# Fitting a minibinder to a DUF3806 domain

The site on this DUF3806 domain-containing protein from Bacteroidota posed a problem of mixed chemistry. Leucines and phenylalanines lay among charged and polar side chains, so a binder had to cover a greasy surface without leaving the neighboring polar groups short of partners.

Target sequence: MKELDDLAESVRTKLNLKYDANSVKFIEGFIERNKGSFEKEEYQGLINSLGSFLGKCIIENYGGQWELNENGSVAIAFDKNNKAYPFAKVSKQFENGLADSIYSFYGVIPTVFKLDKKKKPWWKF

Starting minibinder, 87 residues: MSPKEQIKFLLGILKYIPKPSKKLIKQFVKQAEEIVAEALGGPGAAKAALDSSKKALIAAIDSDEDVSMEAYVKFFERAVELIEKKQ

This is the structural model for those sequences.
């Protein structure tokens, strides 16, 4: 999943972001101001870019790792039964607005998955 | 995010899209003008300061051709410059 890490890093640097909650909140505001302004092809590129960034925020601050499921969906897996889906969540906020808030989603991850705020296993050195 | 960082974010999004639509470019131009207006003390000051950089971009938007990267980059770079000069 090096490609997803590289895409997230490209998004971070080109959009002058940090892997933190403030950047997720800013991206949410951007989505809310601009949903309805994008052509179909533009949505998919943004979902890929912003979803990669959101997923990397989760990995850097809460842990987990990229996982490609057999059905083609991409998750952040904390374990076999505990997975977050950042691409789907970005897509849903574009569709449904704040009912599917990426900022709220990001903020509740440690509680929902029973994690420390930042989890870096020793094997990630 | 600072006003400068917000304008750079909008420009960065446009650069990620290979052929950004005129609708999207218009929306981002409006948002950048609002950011500059807040920084310069009103929409009139922002309009006056952005006028020349905006004229070529508006002509491209109103044409049958796609808006070149050069045309929209020049506008957003001017907006950043105005924010930096205010500082």
């Amino acid at each position: 999943m090096k490609e997803l890490d590289d895409l997230a890093e490209s998004v971070r640097t080109k959009l002058n972001l940090k892997y933190d909650a403030n950047s997720v909140k800013f991206i949410e505001g951007f989505i809310e101001r601009n949903k309805g302004s994008f052509e179909k092809e533009e949505y998919q590129g943004l979902i890929n870019s912003l979803g990669s960034f959101l997923g990397k925020c989760i990995i850097e601050n809460y842990g987990g790792q990229w996982e490609l499921n057999e059905n083609g969906s991409v998750a952040i897996a904390f374990d076999k039964n505990n997975k977050a889906y950042p691409f789907a969540k970005v897509s849903k906020q574009f569709e449904n607005g704040l009912a599917d808030s990426i900022y709220s989603f990001y903020g509740v991850i440690p509680t929902v998955f029973k994690l420390d705020k930042k989890k870096k296993p020793w094997w990630k050195f | 995010m600072s006003p400068k960082e917000q304008i750079k974010f909008l420009l960065g999004i446009l650069k990620y899209i290979p052929k950004p639509s005129k609708k999207l470019i218009k929306q981002f131009v409006k948002q950048a003008e609002e950011i500059v207006a807040e920084a310069l003390g009103g929409p009139g000051a922002a309009k006056a300061a952005l006028d020349s950089s905006k004229k070529a971009l508006i002509a491209a938007i109103d044409s049958d051709e796609d808006v070149s990267m050069e045309a929209y980059v020049k506008f957003f770079e001017r907006a950043v410059e105005l924010i930096e000069k205010k500082q």

All structures and outcomes here were computed, and none was tested by experiment. Each variant was built on and compared with the template, meaning the best design up to that point.

## 1. G12A/Y16F

For G12A/Y16F, the predicted outcome was a loss of affinity. In the binder's helix 1, Gly12 had only grazed target Lys14 and Leu15, whereas alanine rested against Leu15. Phe16 kept the tyrosine's packing with target Val11, Lys14 and Leu15 but, lacking the hydroxyl, lost its hydrogen bonds to Ser10 and the backbone of Ser10 and Val11. Either swap could have been responsible, and neither was kept.

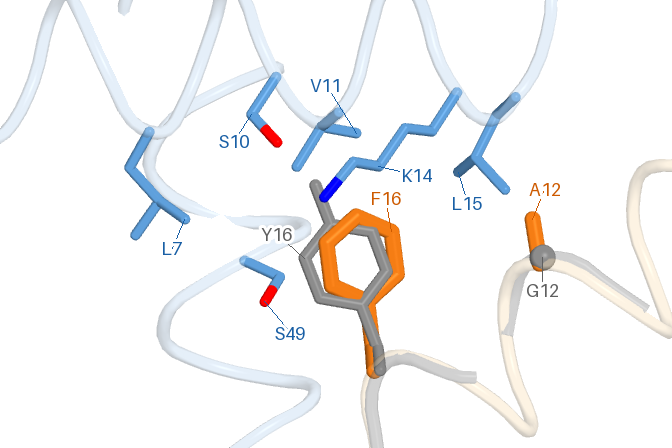
Y16F and G12A near target Ser10, Val11, Lys14 and Leu15, with old side chains gray, new ones orange and target residues blue. Dashes in these pictures mark polar contacts in a single prediction; the text goes by what most predictions agree on, which may be fewer bonds.

## 2. Q31Y

The Q31Y swap seemed to hurt predicted binding. Gln31, in binder helix 2, had hydrogen-bonded to target Asn34, and the tyrosine variant could not be placed reliably. A bulky ring probably suited this polar spot less well than a flexible amide. Gln31 stayed.

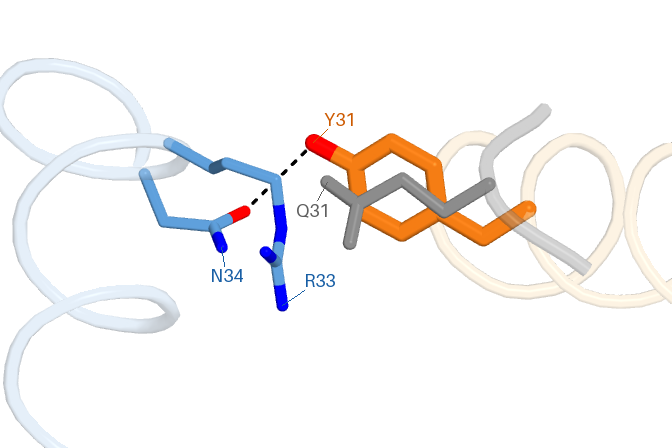
Q31Y beside target Arg33 and Asn34.

## 3. I13L/Y16L/K23Y

With I13L/Y16L/K23Y, modelled affinity was severely compromised. Binder Ile13 had nestled against target Leu15, Phe30 and Leu46, while binder Tyr16 had combined packing with hydrogen bonding. Lys23, in binder helix 2, had bonded to the backbone of target Gly36. No dependable pose emerged to show which swap did the damage, and all were dropped.

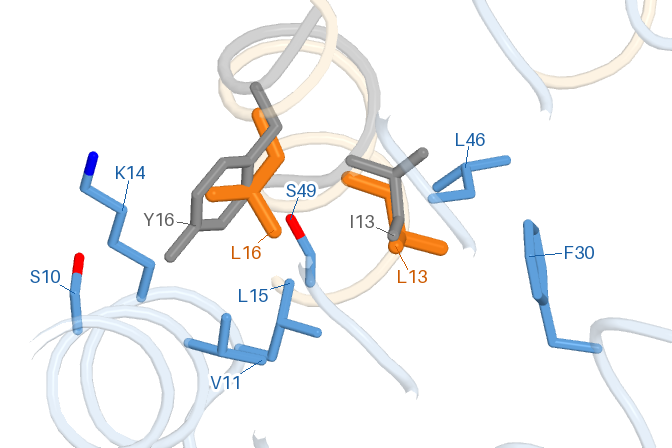
Y16L and I13L with target Ser10, Val11, Leu15, Phe30 and Leu46.

## 4. I13M

Here I13M lowered predicted binding. Methionine reached from helix 1 to the same target residues as isoleucine, Leu15, Phe30 and Leu46, but binder Tyr16 lost its hydrogen bonds to the target backbone. The compact, branched isoleucine may have seated the helix better, and it was retained.

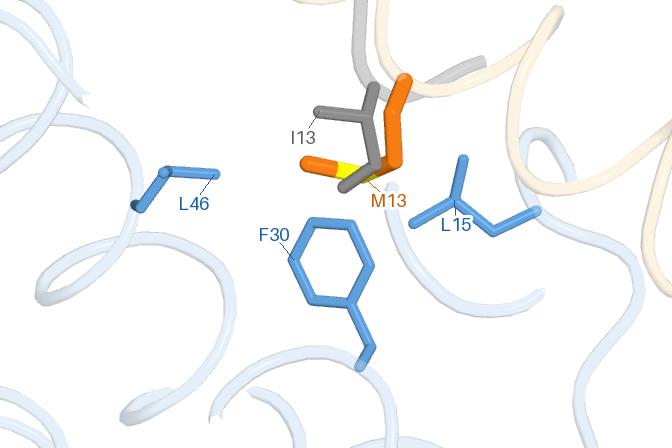
I13M among target Leu15, Phe30 and Leu46.

## 5. F28L

In the modelled complex, F28L was an affinity-enhancing swap. Phe28, in binder helix 2, had pressed against target Phe30, whereas leucine only brushed Phe30 and Asn34. Meanwhile binder Ile17 gained packing with target Leu46, and binder Tyr16 left target Lys14. The smaller side chain perhaps let the surrounding surfaces settle together. This variant became the template.

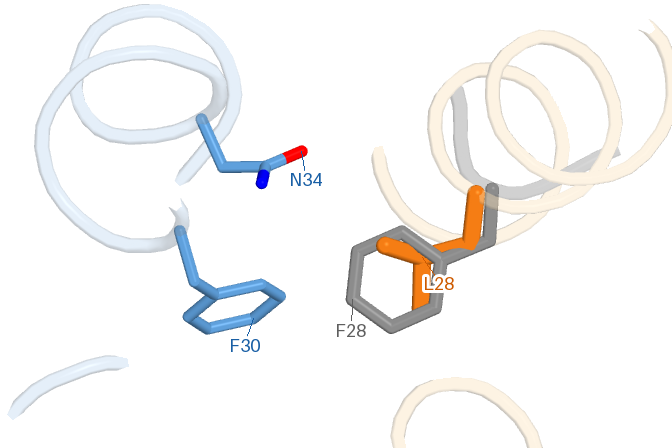
F28L beside target Phe30 and Asn34.

## 6. S52G

For S52G, the prediction was essentially no change in affinity. Neither serine nor glycine at this helix 3 position made lasting contact with the target, and the template stood.

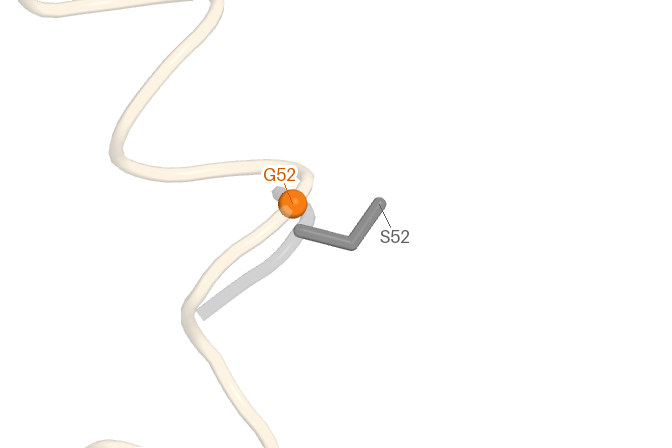
S52G, with no target residue close enough to draw.

## 7. F9Y/P20V/K23A

The F9Y/P20V/K23A swaps seemed to hurt predicted binding badly. In helix 1, Tyr9 kept the phenylalanine's contacts with target Leu15, Leu17, Phe26 and Phe30, but brought a hydroxyl into oily surroundings. The loop swap P20V removed a faint contact with target Glu42. Binder Ala23 lay against target Phe38, giving up the lysine's hold on Gly36 and Ser37. The pose shifted, and binder Tyr16 lost target Ser10, Val11 and Leu15. Burying the hydroxyl was one plausible cost, though it was not isolated. The variant was discarded.

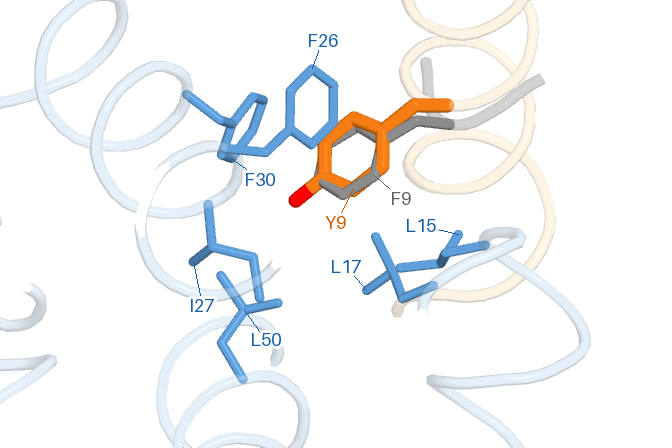
F9Y among target Leu15, Leu17, Phe26 and Phe30.

## 8. Q31E

With Q31E, computed affinity improved. Glutamate preserved the hydrogen bond to target Asn34, added a salt bridge to target Arg33 and packed against both. Binder Gln27 also gained a hydrogen bond to Asn34, and binder Phe9 reached target Ile27. The likely benefit was a complementary charge delivered with little change in shape. The swap joined the template.

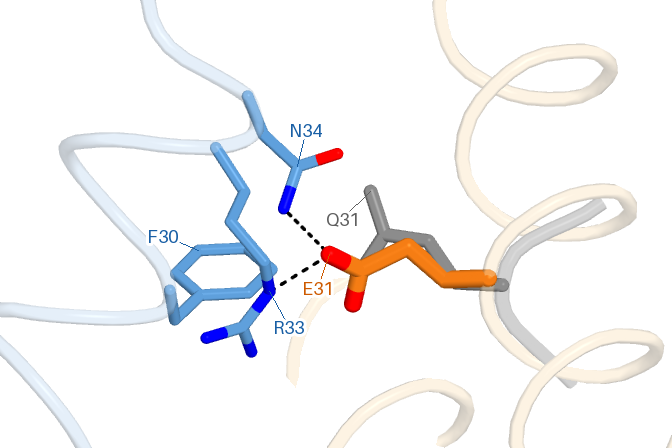
Q31E with target Phe30, Arg33 and Asn34.

## 9. K19N/S21Y

Here K19N/S21Y sharply lowered predicted binding. In the binder loop between helices 1 and 2, Ser21 had hydrogen-bonded to target Glu42 through both backbone and side chain, while Lys19 had scarcely met it. The variant had no reliable placement and was dropped. Losing the serine's short reach to the carboxylate was a plausible cause, although K19N could have contributed.

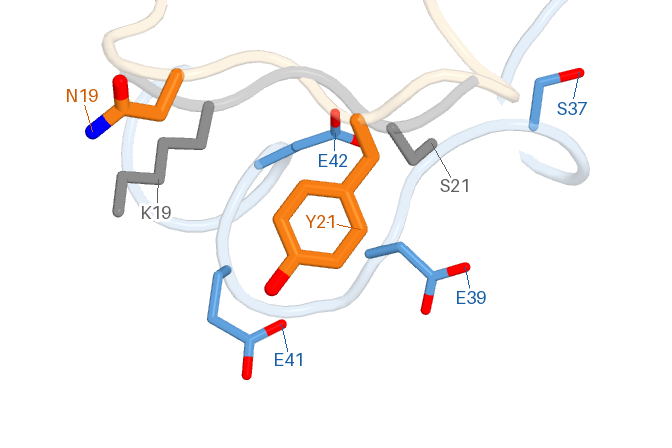
S21Y and K19N near target Ser37, Glu39, Glu41 and Glu42.

## 10. L28R

In the modelled complex, L28R was a strongly affinity-reducing swap. Binder Leu28 had by now settled against target Phe30, and arginine left the binding pose uncertain. A long, charged side chain probably fitted poorly where a modest hydrophobic one had served. Leucine stayed.

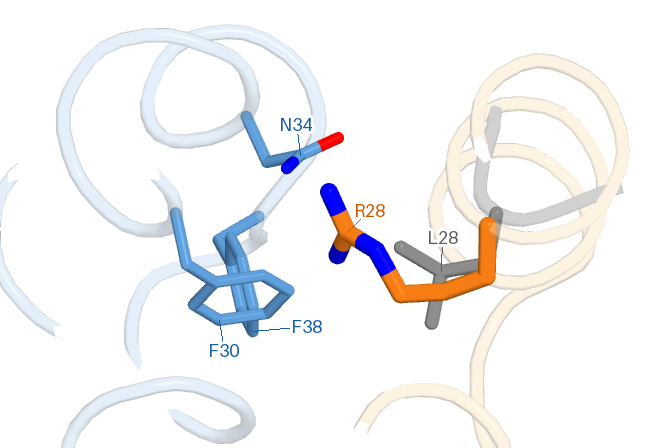
L28R laid onto the template's pose, near target Phe30, Asn34 and Phe38.

## 11. G12N/V73T

For G12N/V73T, the predicted outcome was a gain of affinity. Binder Asn12 hydrogen-bonded to the backbone of target Lys14, which glycine had merely skimmed. Position 73, in binder helix 4, had no stable target contact before or after. The new bond offered the simpler explanation, but the swaps were not tested apart, and both were carried forward.

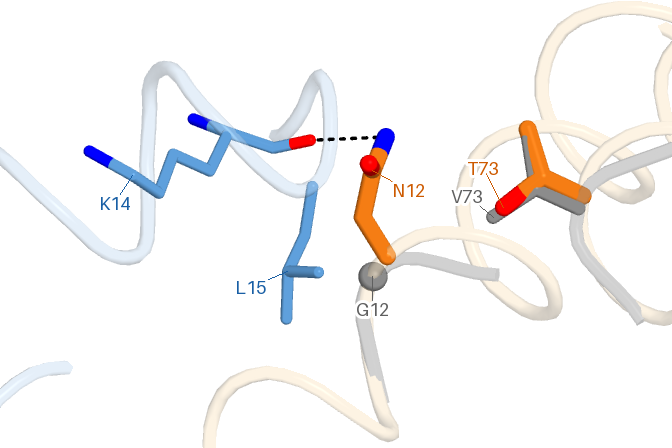
G12N and V73T, with target Lys14 and Leu15.

## 12. F9M/L24E/L28R

The F9M/L24E/L28R swaps appeared to hurt computed binding greatly. They removed the binder's Phe9 ring from the hydrophobic patch, put an acid where binder Leu24 had met target Phe38 and Glu42, and reintroduced arginine opposite target Phe30. No trustworthy pose resulted. L28R had been damaging alone, and repulsion from Glu42 may have added to it. None was kept.

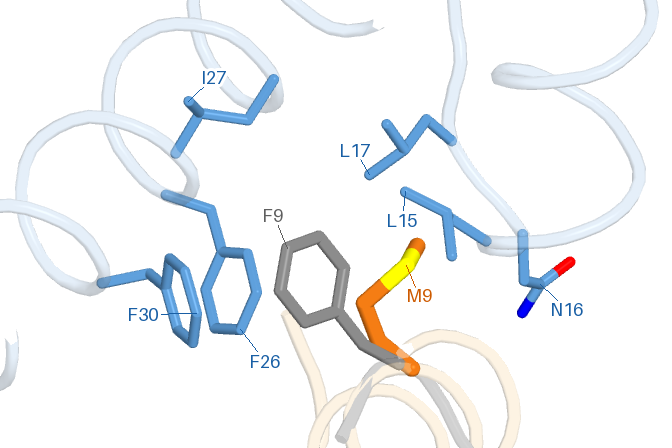
F9M laid onto the template's pose, among target Leu15, Leu17, Phe26 and Phe30.

## 13. L10W/P20R

With L10W/P20R, expected affinity was heavily compromised. Leu10, in binder helix 1, had leaned on target Phe30, and the loop's Pro20 had lightly touched target Glu42. Tryptophan may have crowded the interface, or losing proline may have loosened the loop, but the pose was too uncertain to tell. The template was unchanged.

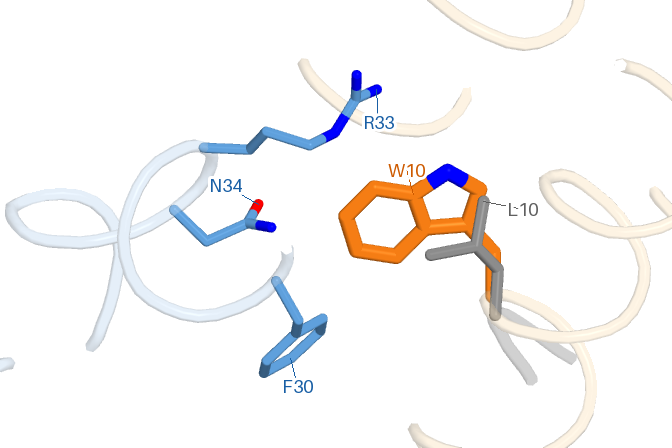
L10W near target Phe30, Arg33 and Asn34.

## 14. M69E

Here M69E kept predicted binding about steady. Neither side chain at this helix 4 position engaged the target. Binder Tyr16 gained packing with target Leu46 and lost its hydrogen bond to target Ser10, with no evident net effect. The swap was not adopted from this variant.

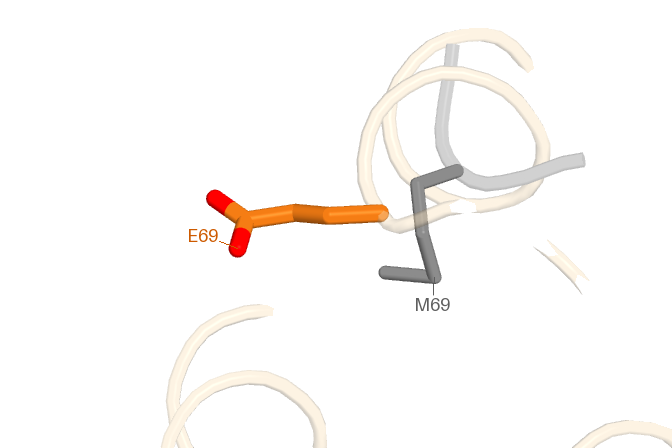
M69E, with no target residue within drawing range.

## 15. K23E/E31F

In the computed complex, K23E/E31F greatly reduced affinity. Binder Glu23 lost the lysine's hydrogen bond to the backbone of target Gly36. Binder Phe31 packed with target Phe26, Phe30 and Arg33 but forfeited the salt bridge and the bond to Asn34. Hydrogen bonds from binder Glu5, Tyr16 and Gln27 also vanished. Extra aromatic contact apparently could not repay the polar losses, and both swaps were dropped.

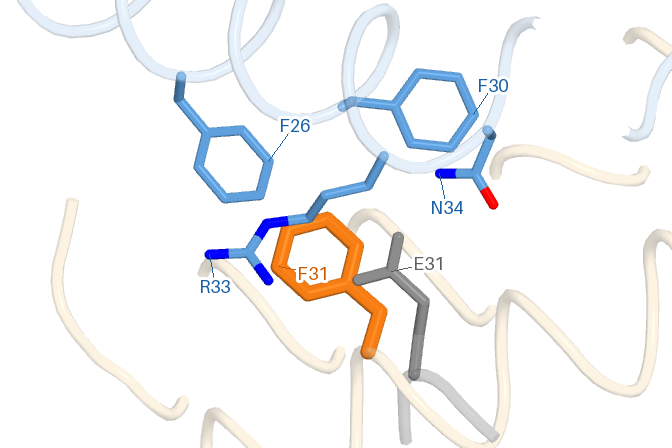
E31F with target Phe26, Phe30, Arg33 and Asn34.

## 16. I17R

For I17R, the prediction was a large loss of affinity. The binder's loop residue Ile17 had tucked against target Phe38, Glu42 and Leu46, and the arginine variant found no convincing pose. Despite the nearby glutamate, this spot seemed to need nonpolar packing. Isoleucine remained.

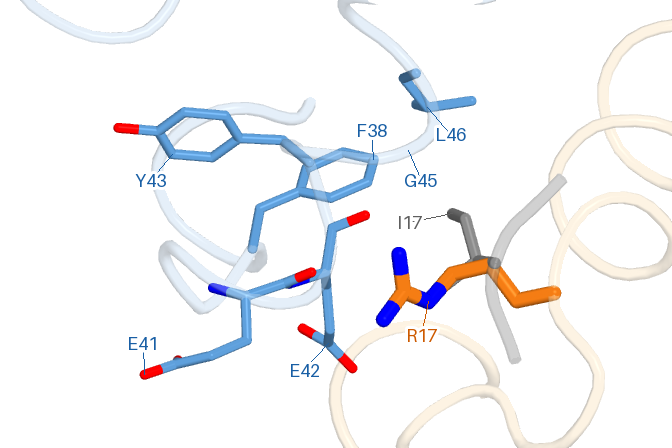
I17R laid onto the template's pose, near target Phe38, Glu42 and Leu46.

## 17. G44E/I58Q/M69E

The G44E/I58Q/M69E swaps seemed to help predicted binding. None of these positions, in binder helices 3 and 4, held a target contact before or after. Elsewhere, binder Tyr16 exchanged target Ser10 and Val11 for Leu46, while binder Leu24 and Leu28 reached target Ser37 and Asn34, respectively. M69E alone had been neutral, and the contacts did not clearly explain the gain. All three entered the template.

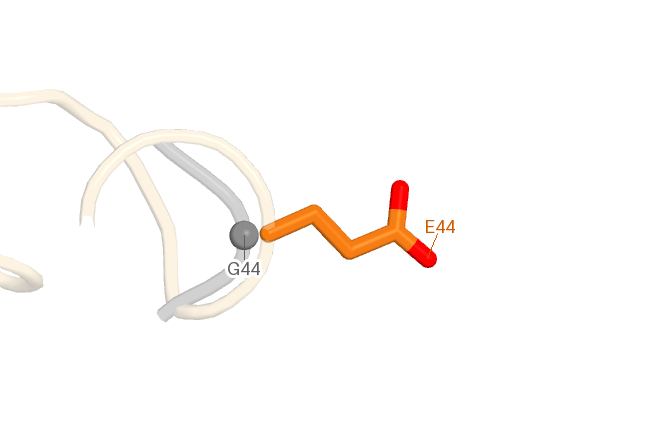
G44E, with no target residue near enough to show.

## 18. Y16M/D66K

With Y16M/D66K, modelled affinity improved. Binder Tyr16 had already lost its hydrogen bonds and simply lay against target Lys14, Leu15 and Leu46. Methionine kept the leucine contacts, and its flexible, nonpolar chain may have suited that role better. Binder position 66, in a loop, made no lasting target contact, but a contribution from it could not be excluded. Both swaps were kept.

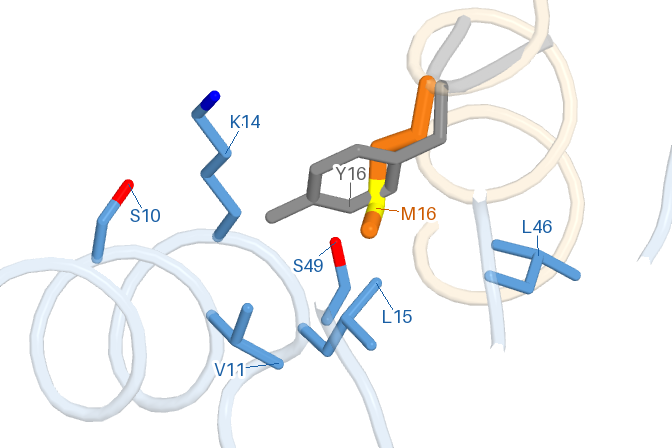
Y16M near target Lys14, Leu15 and Leu46.

## 19. F9W

Here F9W steeply lowered predicted binding. Tryptophan added a hydrogen bond to the backbone of target Leu15 but lost the packing with target Leu17. Binder Glu5, Gln6 and Leu10 also parted from target Asn16, Phe26 and Phe30, respectively. The larger ring probably wedged this end of helix 1 away, and Phe9 was retained.

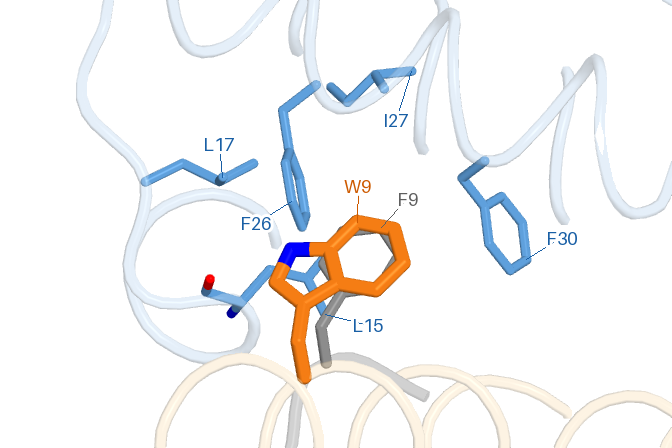
F9W among target Leu15, Leu17, Phe26 and Phe30.

## The final design and what the target favored

Variant 18 was the best overall, with far better predicted binding than the start. It carried G12N/Y16M/F28L/Q31E/G44E/I58Q/D66K/M69E/V73T.

Final sequence: MSPKEQIKFLLNILKMIPKPSKKLIKQLVKEAEEIVAEALGGPEAAKAALDSSKKALQAAIDSDEKVSEEAYTKFFERAVELIEKKQ

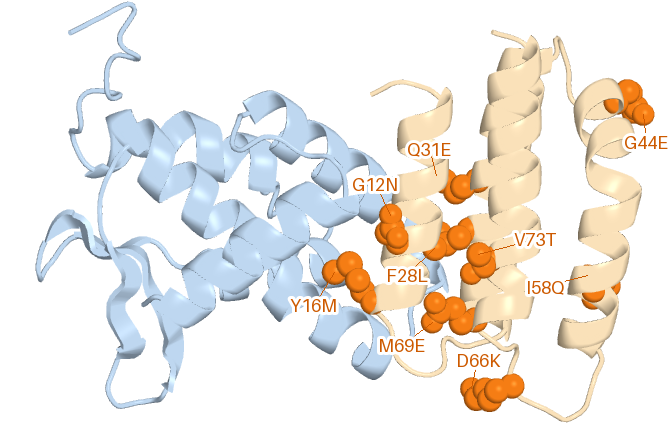
The final complex, with the target pale blue, the binder pale orange and side chains that differ from the start as orange spheres.

The predictions favored a closely fitted hydrophobic center. Binder Phe9, Leu10, Ile13 and Met16 covered the target surface formed by Leu15, Leu17, Phe26, Phe30 and Leu46, and binder Ile17 and Leu24 extended that cover to target Phe38. Single swaps supported phenylalanine over tryptophan at binder position 9, isoleucine over methionine at 13, and leucine over phenylalanine at 28.

Around that center, the predictions favored matched polar groups, most clearly an acid at binder position 31 facing target Arg33. Binder Ser21 paired with target Glu42, and binder Asn12 with the backbone of target Lys14, although their value, like that of Met16, was inferred from combined swaps.

The clearest things to avoid were arginine at binder positions 17 and 28, extra bulk at 9, and an aromatic ring at 31. A new hydrogen bond was not enough to raise predicted affinity when it came at the expense of the surrounding packing.